The target is a putative pentatricopeptide protein from fabids. Its binding site is a largely helical surface, with hydrophobic side chains bordered by charged ones.

Target sequence: MHHARRVVDLMVRLGVGRDLTVHNLFLMTHCFAGDMAAAAEILREMEDVGLVGDARTFDALVMGACKVGKVEVAMVLVRRMVDDGVPVLYSTHMFLIGALLENECFEEAVKYVKCFGGKDKALDADIYGCLGRKLAKMKRVEEAMMILEEMKQRGLSMGYKLKRFYENNGV

Starting minibinder, 81 residues: MSDFEEKYEDEGEYKEDLYDEMFKILEELLEIFRAFVGVEYGDEEYADSGKKLFAKMSKEEAVELFKEKLEKLIKLLNKLD

In silico complex, binder last:
């Protein structure tokens, strides 16, 4: 049974539009489940109806690739976003950073963050902050403190929770 | 600047909290979708999902619930933009 047909049938039953927004939401749902076969069928449906994917489309696909441990595919998708001039969303970075920490190592996650950092302090605070928060949640305290110390030295803003973590674990 | 905005001094933390809420909605949407697939397409993988959901509510009620969750998800996505 083809997932794209099941999705279309449900869209019709719901009385929702078959626009890009609704397709992206169904794509998100299946990518969240790690069902990349369904994701591919939804992309085919989008092409058949003349919808061109946007940043949310890529974001969902990156989430799905990360969910199934295919970090190299997620990186290819991000590279394509950059090449096509599609903005890379905060959530896209969040998914990649998480996947790099889970499937690779701290050094690969840092390399990723440095690749996208250095443009402005607000963006850098978001991306470095994301890495720091994920390490803290994983109880990787020493690595988290390395990131937070760099944030402090560069004057990058920390949120309340991250600042508290830094103060409680700092010397 | 409002008191509400001061609560989230770190935009990353705010976005992550929104994503936590969105992930709960995505799980709910997936459950309803799978229930329909199990019942309407006779999909054996999701047959139990259909039995569970449609023991609790009608198909019409499930459609309205799915719409409600979808609209909530759209509202949360708009906050991220």
């Amino acid at each position: 049974m083809h997932h794209a047909r099941r999705v279309v049938d449900l869209m019709v039953r719901l009385g929702v539009g078959r626009d890009l927004t609704v397709h992206n939401l169904f794509l998100m749902t299946h990518c969240f489940a790690g069902d990349m076969a369904a994701a591919a069928e939804i992309l085919r449906e989008m092409e058949d109806v003349g919808l061109v994917g946007d940043a949310r489309t890529f974001d969902a696909l990156v989430m799905g690739a990360c969910k199934v441990g295919k970090v190299e595919v997620a990186m290819v998708l991000v590279r394509r976003m950059v090449d096509d001039g599609v903005p890379v969303l905060y959530s896209t970075h969040m998914f990649l950073i998480g996947a790099l920490l889970e499937n690779e190592c701290f050094e690969e996650a840092v390399k990723y963050v440095k690749c996208f950092g250095g443009k402005d302090k607000a963006l850098d605070a978001d991306i470095y902050g994301c890495l720091g928060r994920k390490l803290a949640k994983m109880k990787r305290v020493e690595e988290a403190m390395m990131i937070l110390e760099e944030m402090k030295q560069r004057g990058l803003s920390m949120g309340y929770k991250l600042k508290r973590f830094y103060e409680n674990n700092g010397v | 600047m409002s008191d509400f905005e001061e609560k989230y001094e770190d935009e990353g933390e705010y976005k992550e909290d929104l994503y936590d809420e969105m992930f709960k909605i995505l799980e709910e949407l997936l459950e309803i979708f799978r229930a329909f697939v199990g019942v309407e397409y006779g999909d054996e993988e999701y047959a139990d999902s259909g039995k569970k959901l449609f023991a609790k509510m009608s198909k019409e009620e499930a459609v309205e619930l799915f719409k409600e969750k979808l609209e909530k998800l759209i509202k949360l996505l708009n906050k991220l933009d």

All structures and outcomes here are computed from models of the interface, not measured. Each mutant is made from, and compared with, the best design so far. Residues belong to the binder unless marked as the target's.

Problem: What happens with Leu29→Arg in helix 2 and Asp81→Asn at the chain's end?

Solution: Computed binding goes down sharply. Arg29 gains a hydrogen bond to target Thr29, but neutral Asn81 makes only a hydrogen bond to target Arg56, where aspartate formed a salt bridge. Losing that charge pair, or placing arginine near a hydrophobic surface, could be responsible.

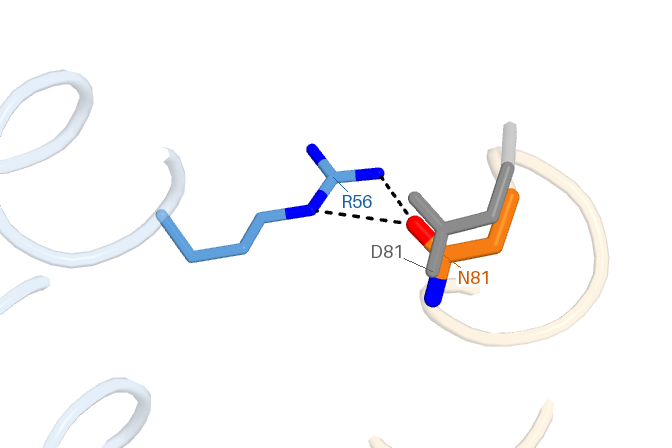
Asp81→Asn beside target Arg56, with the old side chain gray, the new one orange and the target blue. Throughout, dashed lines are the polar contacts of just the one model drawn; the text follows the consensus of the predictions, so the two can differ.

Problem: How does helix 2 respond to Glu27→Ala, Leu30→Tyr and Phe36→Glu?

Solution: The trio is expected to reduce affinity greatly. Leu30 lay against target Thr29 and Ala33, and Phe36 against target Arg13. Tyrosine may be too bulky here, but the mutant cannot be placed reliably, so its contacts are unknown.

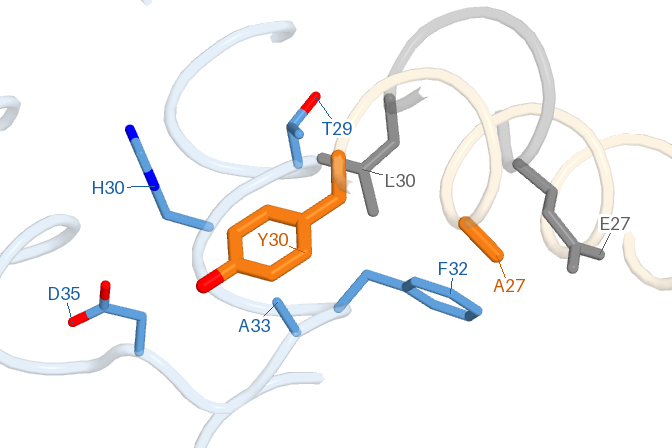
Leu30→Tyr and Glu27→Ala with target Thr29, Phe32 and Ala33.

Problem: What about Lys15→Arg in helix 2 with Ile74→Asp in helix 4?

Solution: This pair is predicted to improve binding and is carried forward. Arg15 keeps lysine's contact with target Tyr90 and adds a salt bridge to target Asp126. Asp74 only grazes target Leu25, where isoleucine packed, and the binder shifts. The new charge pair plausibly outweighs the lost packing, though neither substitution is tested alone.

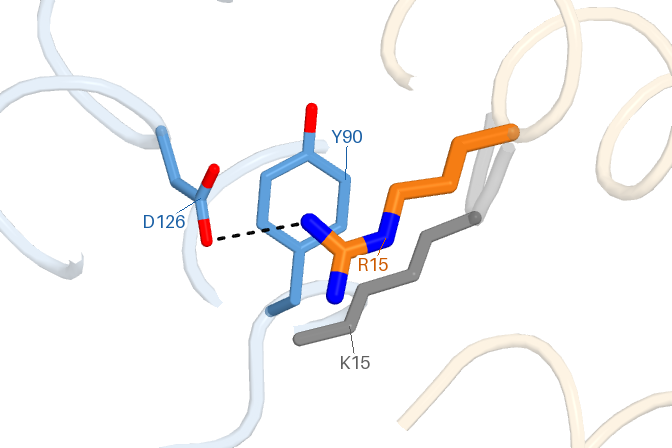
Lys15→Arg with target Tyr90 and Asp126.

Problem: Does side-chain branching matter in Leu29→Ile and Leu80→Ile?

Solution: Computed binding goes up, and both are kept. Ile29 settles against target Thr29, which leucine hardly reached, while position 80 in helix 4 still only brushes target Tyr90. Elsewhere, Asp74 now packs against target Leu25 and Asn78 hydrogen-bonds to target Arg56, so several small adjustments may contribute.

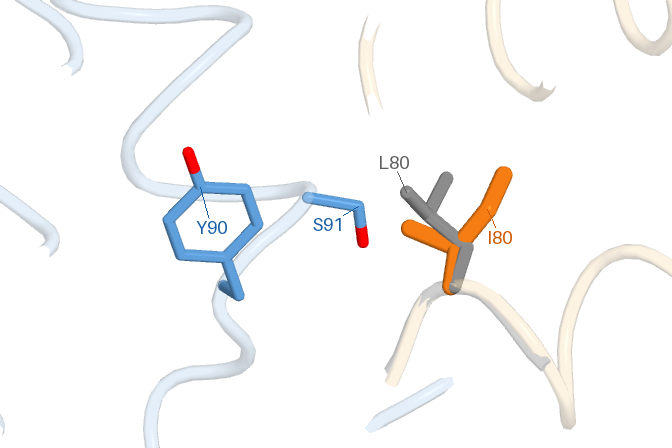
Leu80→Ile near target Tyr90 and Ser91.

Problem: What do Asp74→Ser and Leu77→Ile do in helix 4?

Solution: They are predicted to impair binding severely. Position 74 still meets target Leu25, and position 77 target Met28 and Arg56, so their own contacts do not explain the drop. Asp81 loses a hydrogen bond to the backbone of target Tyr90, which may contribute.

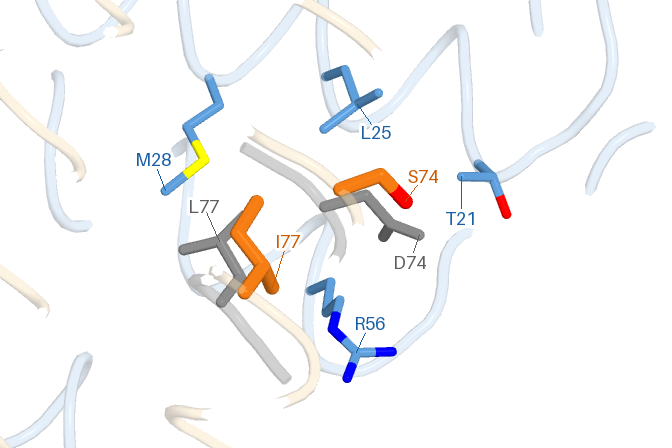
Leu77→Ile and Asp74→Ser with target Leu25, Met28 and Arg56.

Problem: What follows from Glu13→Asp and Met22→Ile in helix 2?

Solution: Expected affinity hardly moves, and neither is kept. The shorter acid still touches target Lys161. Ile22 loses methionine's contact with target Phe95, perhaps offset by gains such as a salt bridge from Glu16 to target Lys134.

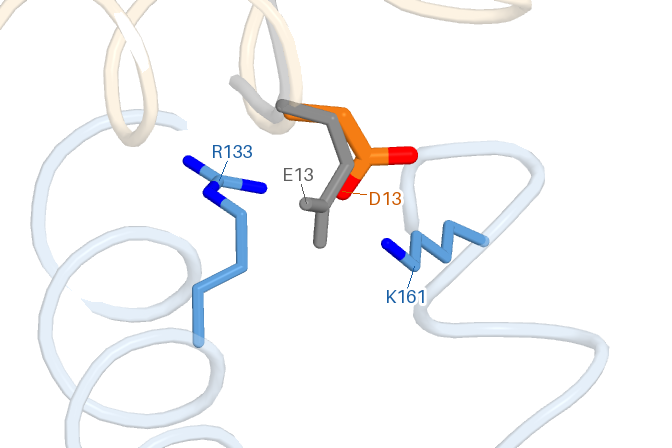
Glu13→Asp with target Arg133 and Lys161.

Problem: How do Glu40→Asp in helix 2 and Leu70→Trp in helix 4 fare?

Solution: Computed binding falls steeply. Asp40 retains the salt bridge to target Arg13 but no longer touches target Leu10. Trp70 reaches target Val16 and Val22 in addition to leucine's partner, target Leu25. More contact need not mean better fit, and the large ring may disturb neighbouring packing.

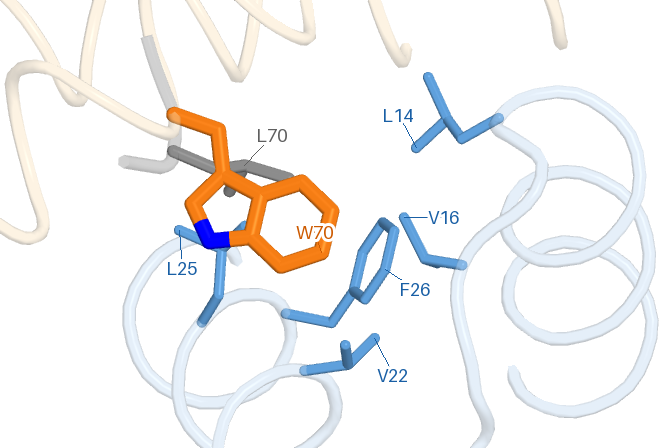
Leu70→Trp among target Val16, Val22 and Leu25.

Problem: What comes of combining Arg15→Trp, Glu16→Pro and Asp81→Met?

Solution: A large loss of affinity is expected. These positions give up their salt bridges to target Asp126, Lys137 and Arg56, respectively, and Met81 keeps only a contact with target Leu89. Proline, lacking a backbone hydrogen-bond donor, may also unsettle helix 2.

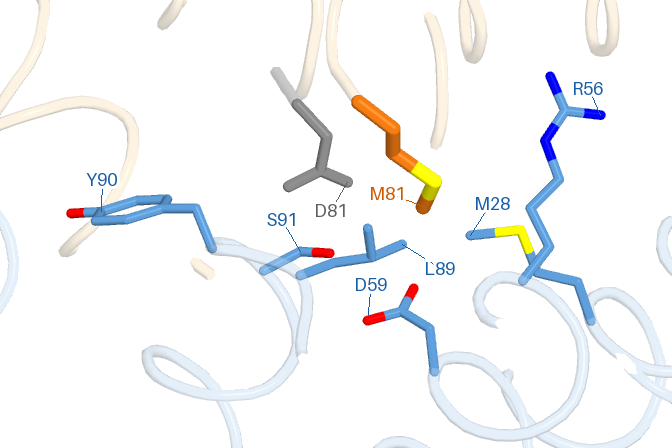
Asp81→Met with target Arg56, Leu89, Tyr90 and Ser91.

Problem: And what of Arg15→Ala with Asp81→Glu?

Solution: This mutant is predicted to impair binding. Ala15 still touches target Tyr90 but cannot pair with target Asp126. Glu81 preserves the salt bridge to target Arg56 yet loses aspartate's hydrogen bonds to target Tyr90 and Ser91, suggesting that length matters here as well as charge.

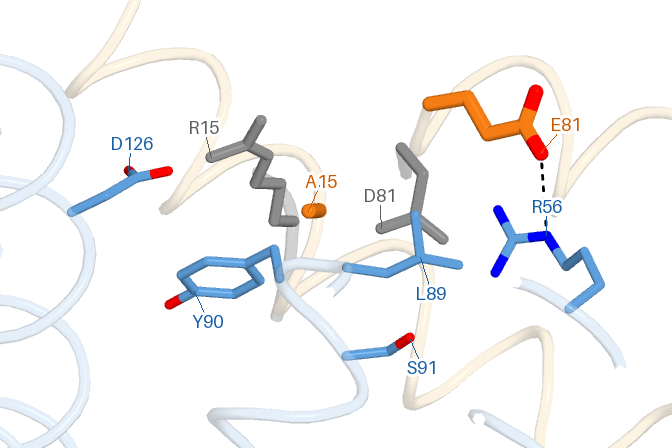
Asp81→Glu and Arg15→Ala with target Arg56, Tyr90, Ser91 and Asp126.

Problem: How does helix 4 take Leu77→Met and Asn78→Met?

Solution: Computed binding stays about level, and the pair is set aside. Met77 keeps leucine's contact with target Met28 but not target Arg56, to which position 78 also loses its hydrogen bond. New packing elsewhere, including Met22 against target Met28, may compensate.

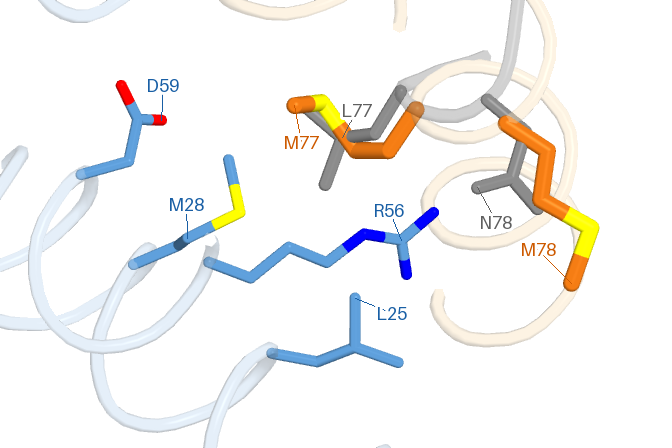
Leu77→Met and Asn78→Met with target Met28 and Arg56.

Problem: What if helix 2 is trimmed by Tyr19→Ala and Arg34→Ser?

Solution: Little change in affinity is predicted, so the best design so far stands. Tyr19 touched target Ser91, Met94 and Phe95, hydrogen-bonding to the serine's backbone, whereas alanine reaches only target Met94. Ser34 gives up a marginal contact with target Ala33. Tyrosine seems dispensable, perhaps helped by Phe23 now meeting target Met63.

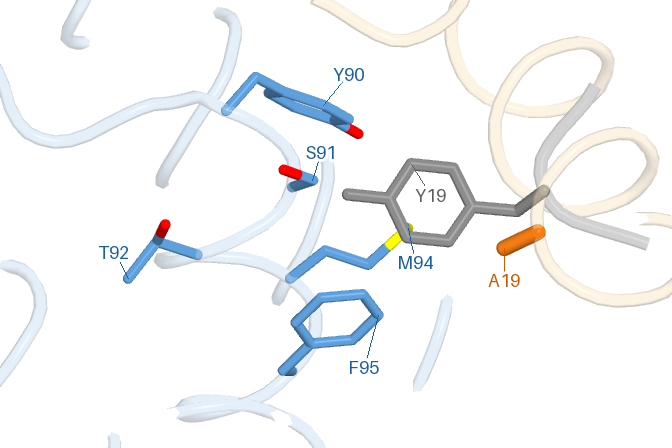
Tyr19→Ala with target Ser91, Met94 and Phe95.

Problem: Where do Leu30→Val, Asp43→Val and Leu73→Ile lead?

Solution: Together they are expected to reduce affinity markedly. The shorter Val30 holds target Ala33 but loses target Thr29, and loop residue 43 forfeits its salt bridge to target Arg6. Ile73 in helix 4 still meets target Leu25, making the other two likelier causes.

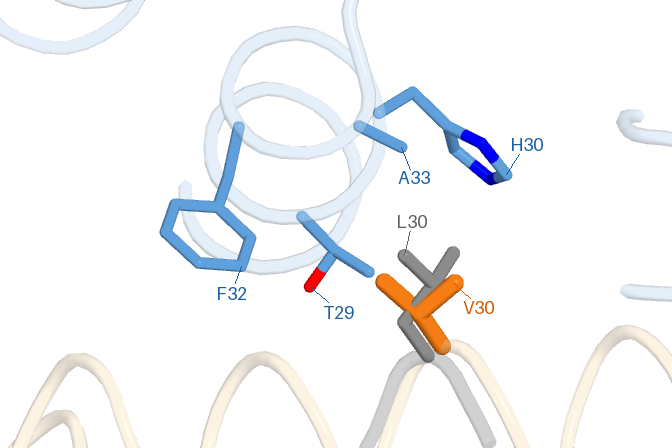
Leu30→Val with target Thr29 and Ala33.

Problem: What results from Tyr19→Met, Phe33→Tyr and Ser49→Asn?

Solution: The combination is expected to enhance affinity, and all three are carried forward. Met19 loses tyrosine's hydrogen bond but still covers target Ser91, Met94 and Phe95. Tyr33 in helix 2 keeps the ring's contacts with target Val7, Leu10, Phe26 and His30, adding a hydrogen bond to that histidine. Position 49 in helix 3 has no lasting contact either way. A hydroxyl added without sacrificing packing is a plausible benefit, though its effect is not isolated.

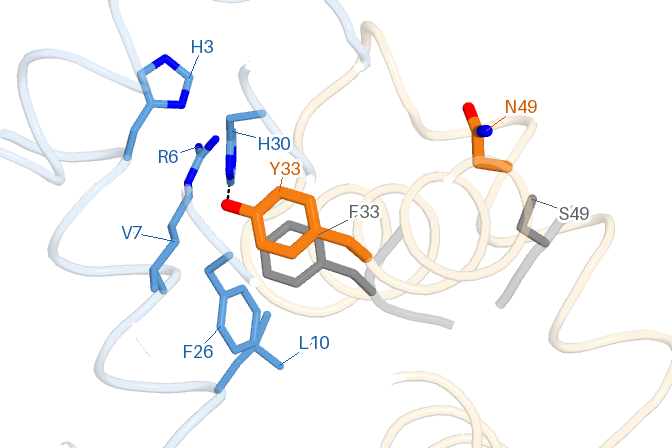
Phe33→Tyr and Ser49→Asn, with target Val7, Leu10, Phe26 and His30.

Problem: How do Glu9→Asp, Phe36→Gln and Asp81→Thr play out?

Solution: Computed binding goes far down. Glu9 in helix 1 lay against target Tyr160, Phe36 against target Leu10 and Arg13, and Asp81 paired with target Arg56. Losing the ring or the charge may matter, but the modelled complex is too uncertain to reveal the new contacts.

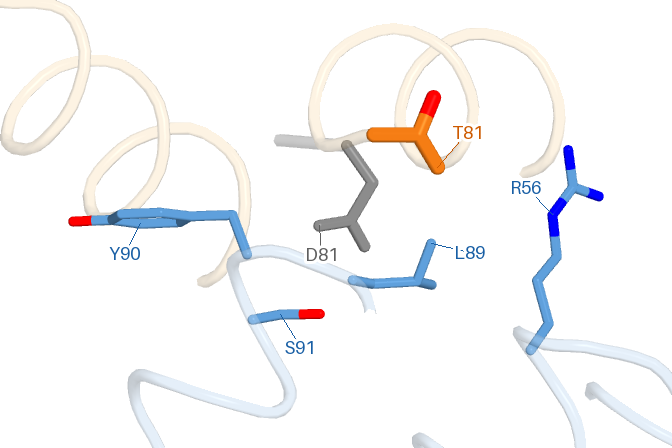
Asp81→Thr with target Arg56, Leu89, Tyr90 and Ser91.

Problem: Does swapping acids through Glu16→Asp and Asp74→Glu make a difference?

Solution: Predicted binding is essentially unchanged, and neither is adopted. Asp16 keeps the salt bridge to target Arg133 but loses the one to target Lys137. The longer Glu74 touches target Thr21 while retaining target Leu25. Both positions appear to accept either acid.

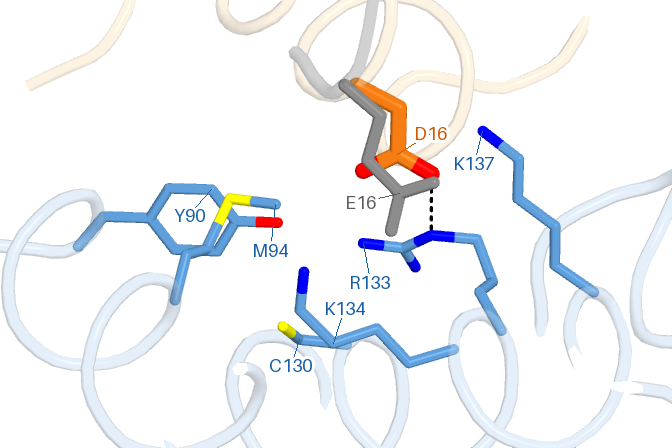
Glu16→Asp with target Arg133 and Lys137.

Problem: What is the effect of Asp43→Asn with Leu77→Tyr?

Solution: These are expected to reduce affinity. Neutral Asn43 loses the salt bridge to target Arg6. Tyr77 stays against target Arg56 and hydrogen-bonds to target Asp59, but leaves target Met28. The new polar contact apparently cannot repay those losses.

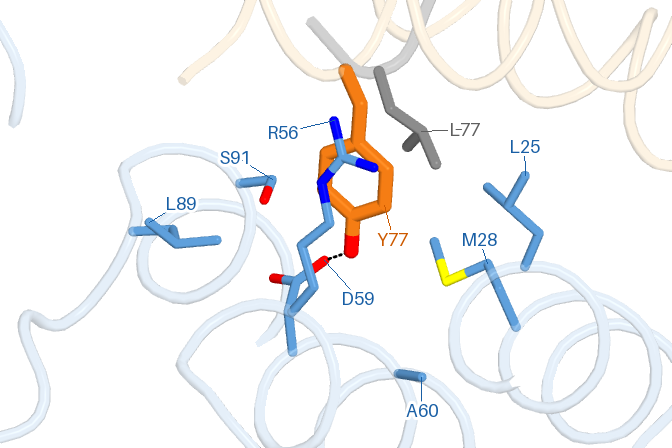
Leu77→Tyr with target Met28, Arg56 and Asp59.

Problem: What do Glu9→Lys, Ile29→Phe and Ile80→Ala bring?

Solution: Computed binding goes down. Lys9 loses glutamate's packing and backbone hydrogen bond with target Tyr160, while Ala80 gives up only glancing contacts. Phe29 keeps target Thr29 and adds target Phe26, but Leu73 and Asp74 come off target Leu25, hinting that the ring displaces helix 4.

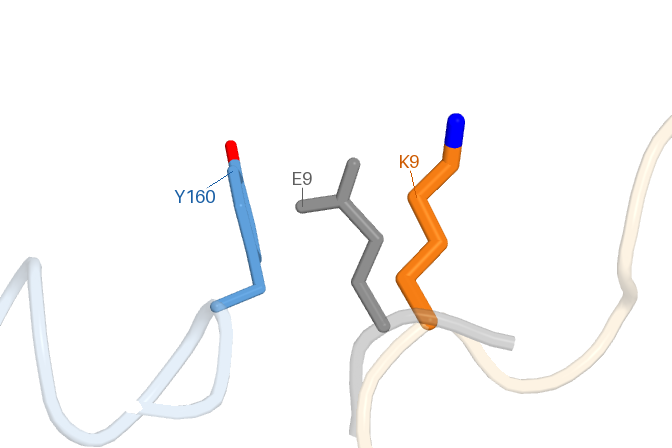
Glu9→Lys beside target Tyr160.

The best design overall combines Lys15→Arg, Tyr19→Met, Leu29→Ile, Phe33→Tyr, Ser49→Asn, Ile74→Asp and Leu80→Ile. It is predicted to bind far better than the starting design, with a confidently modelled interface.

Its sequence: MSDFEEKYEDEGEYREDLMDEMFKILEEILEIYRAFVGVEYGDEEYADNGKKLFAKMSKEEAVELFKEKLEKLDKLLNKID

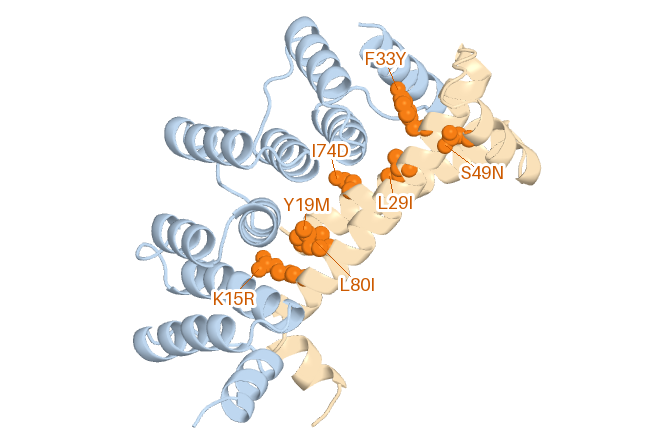
The whole final complex, with the target pale blue, the binder pale orange and the substituted side chains as orange spheres.

What does this target want from a binder? The predictions favor a hydrophobic face on helices 2 and 4. Met19, Met22, Phe23 and Leu26 cover the patch around target Met28, Phe32 and Phe95, while Ile29 and Leu30 fit against target Thr29. Aromatic Tyr33 and Phe36 meet target Leu10, with the tyrosine also hydrogen-bonding to target His30. Phe66, Leu70, Leu73 and Leu77 continue the face across target Leu14, Leu25, Phe26 and Met28.

Around that face, the predictions favor complementary charges: Arg15 for target Asp126, an acid at position 16 for target Arg133, Glu40 for target Arg13, Asp43 for target Arg6, and Asp81 for target Arg56 and the nearby hydrogen bonds. Because substitutions always come in groups, advice on single positions is an inference. With that caution, the models argue against replacing Asp81, Leu30 or Phe36, removing the charge at position 15 or 43, and putting bulky rings at position 29, 70 or 77.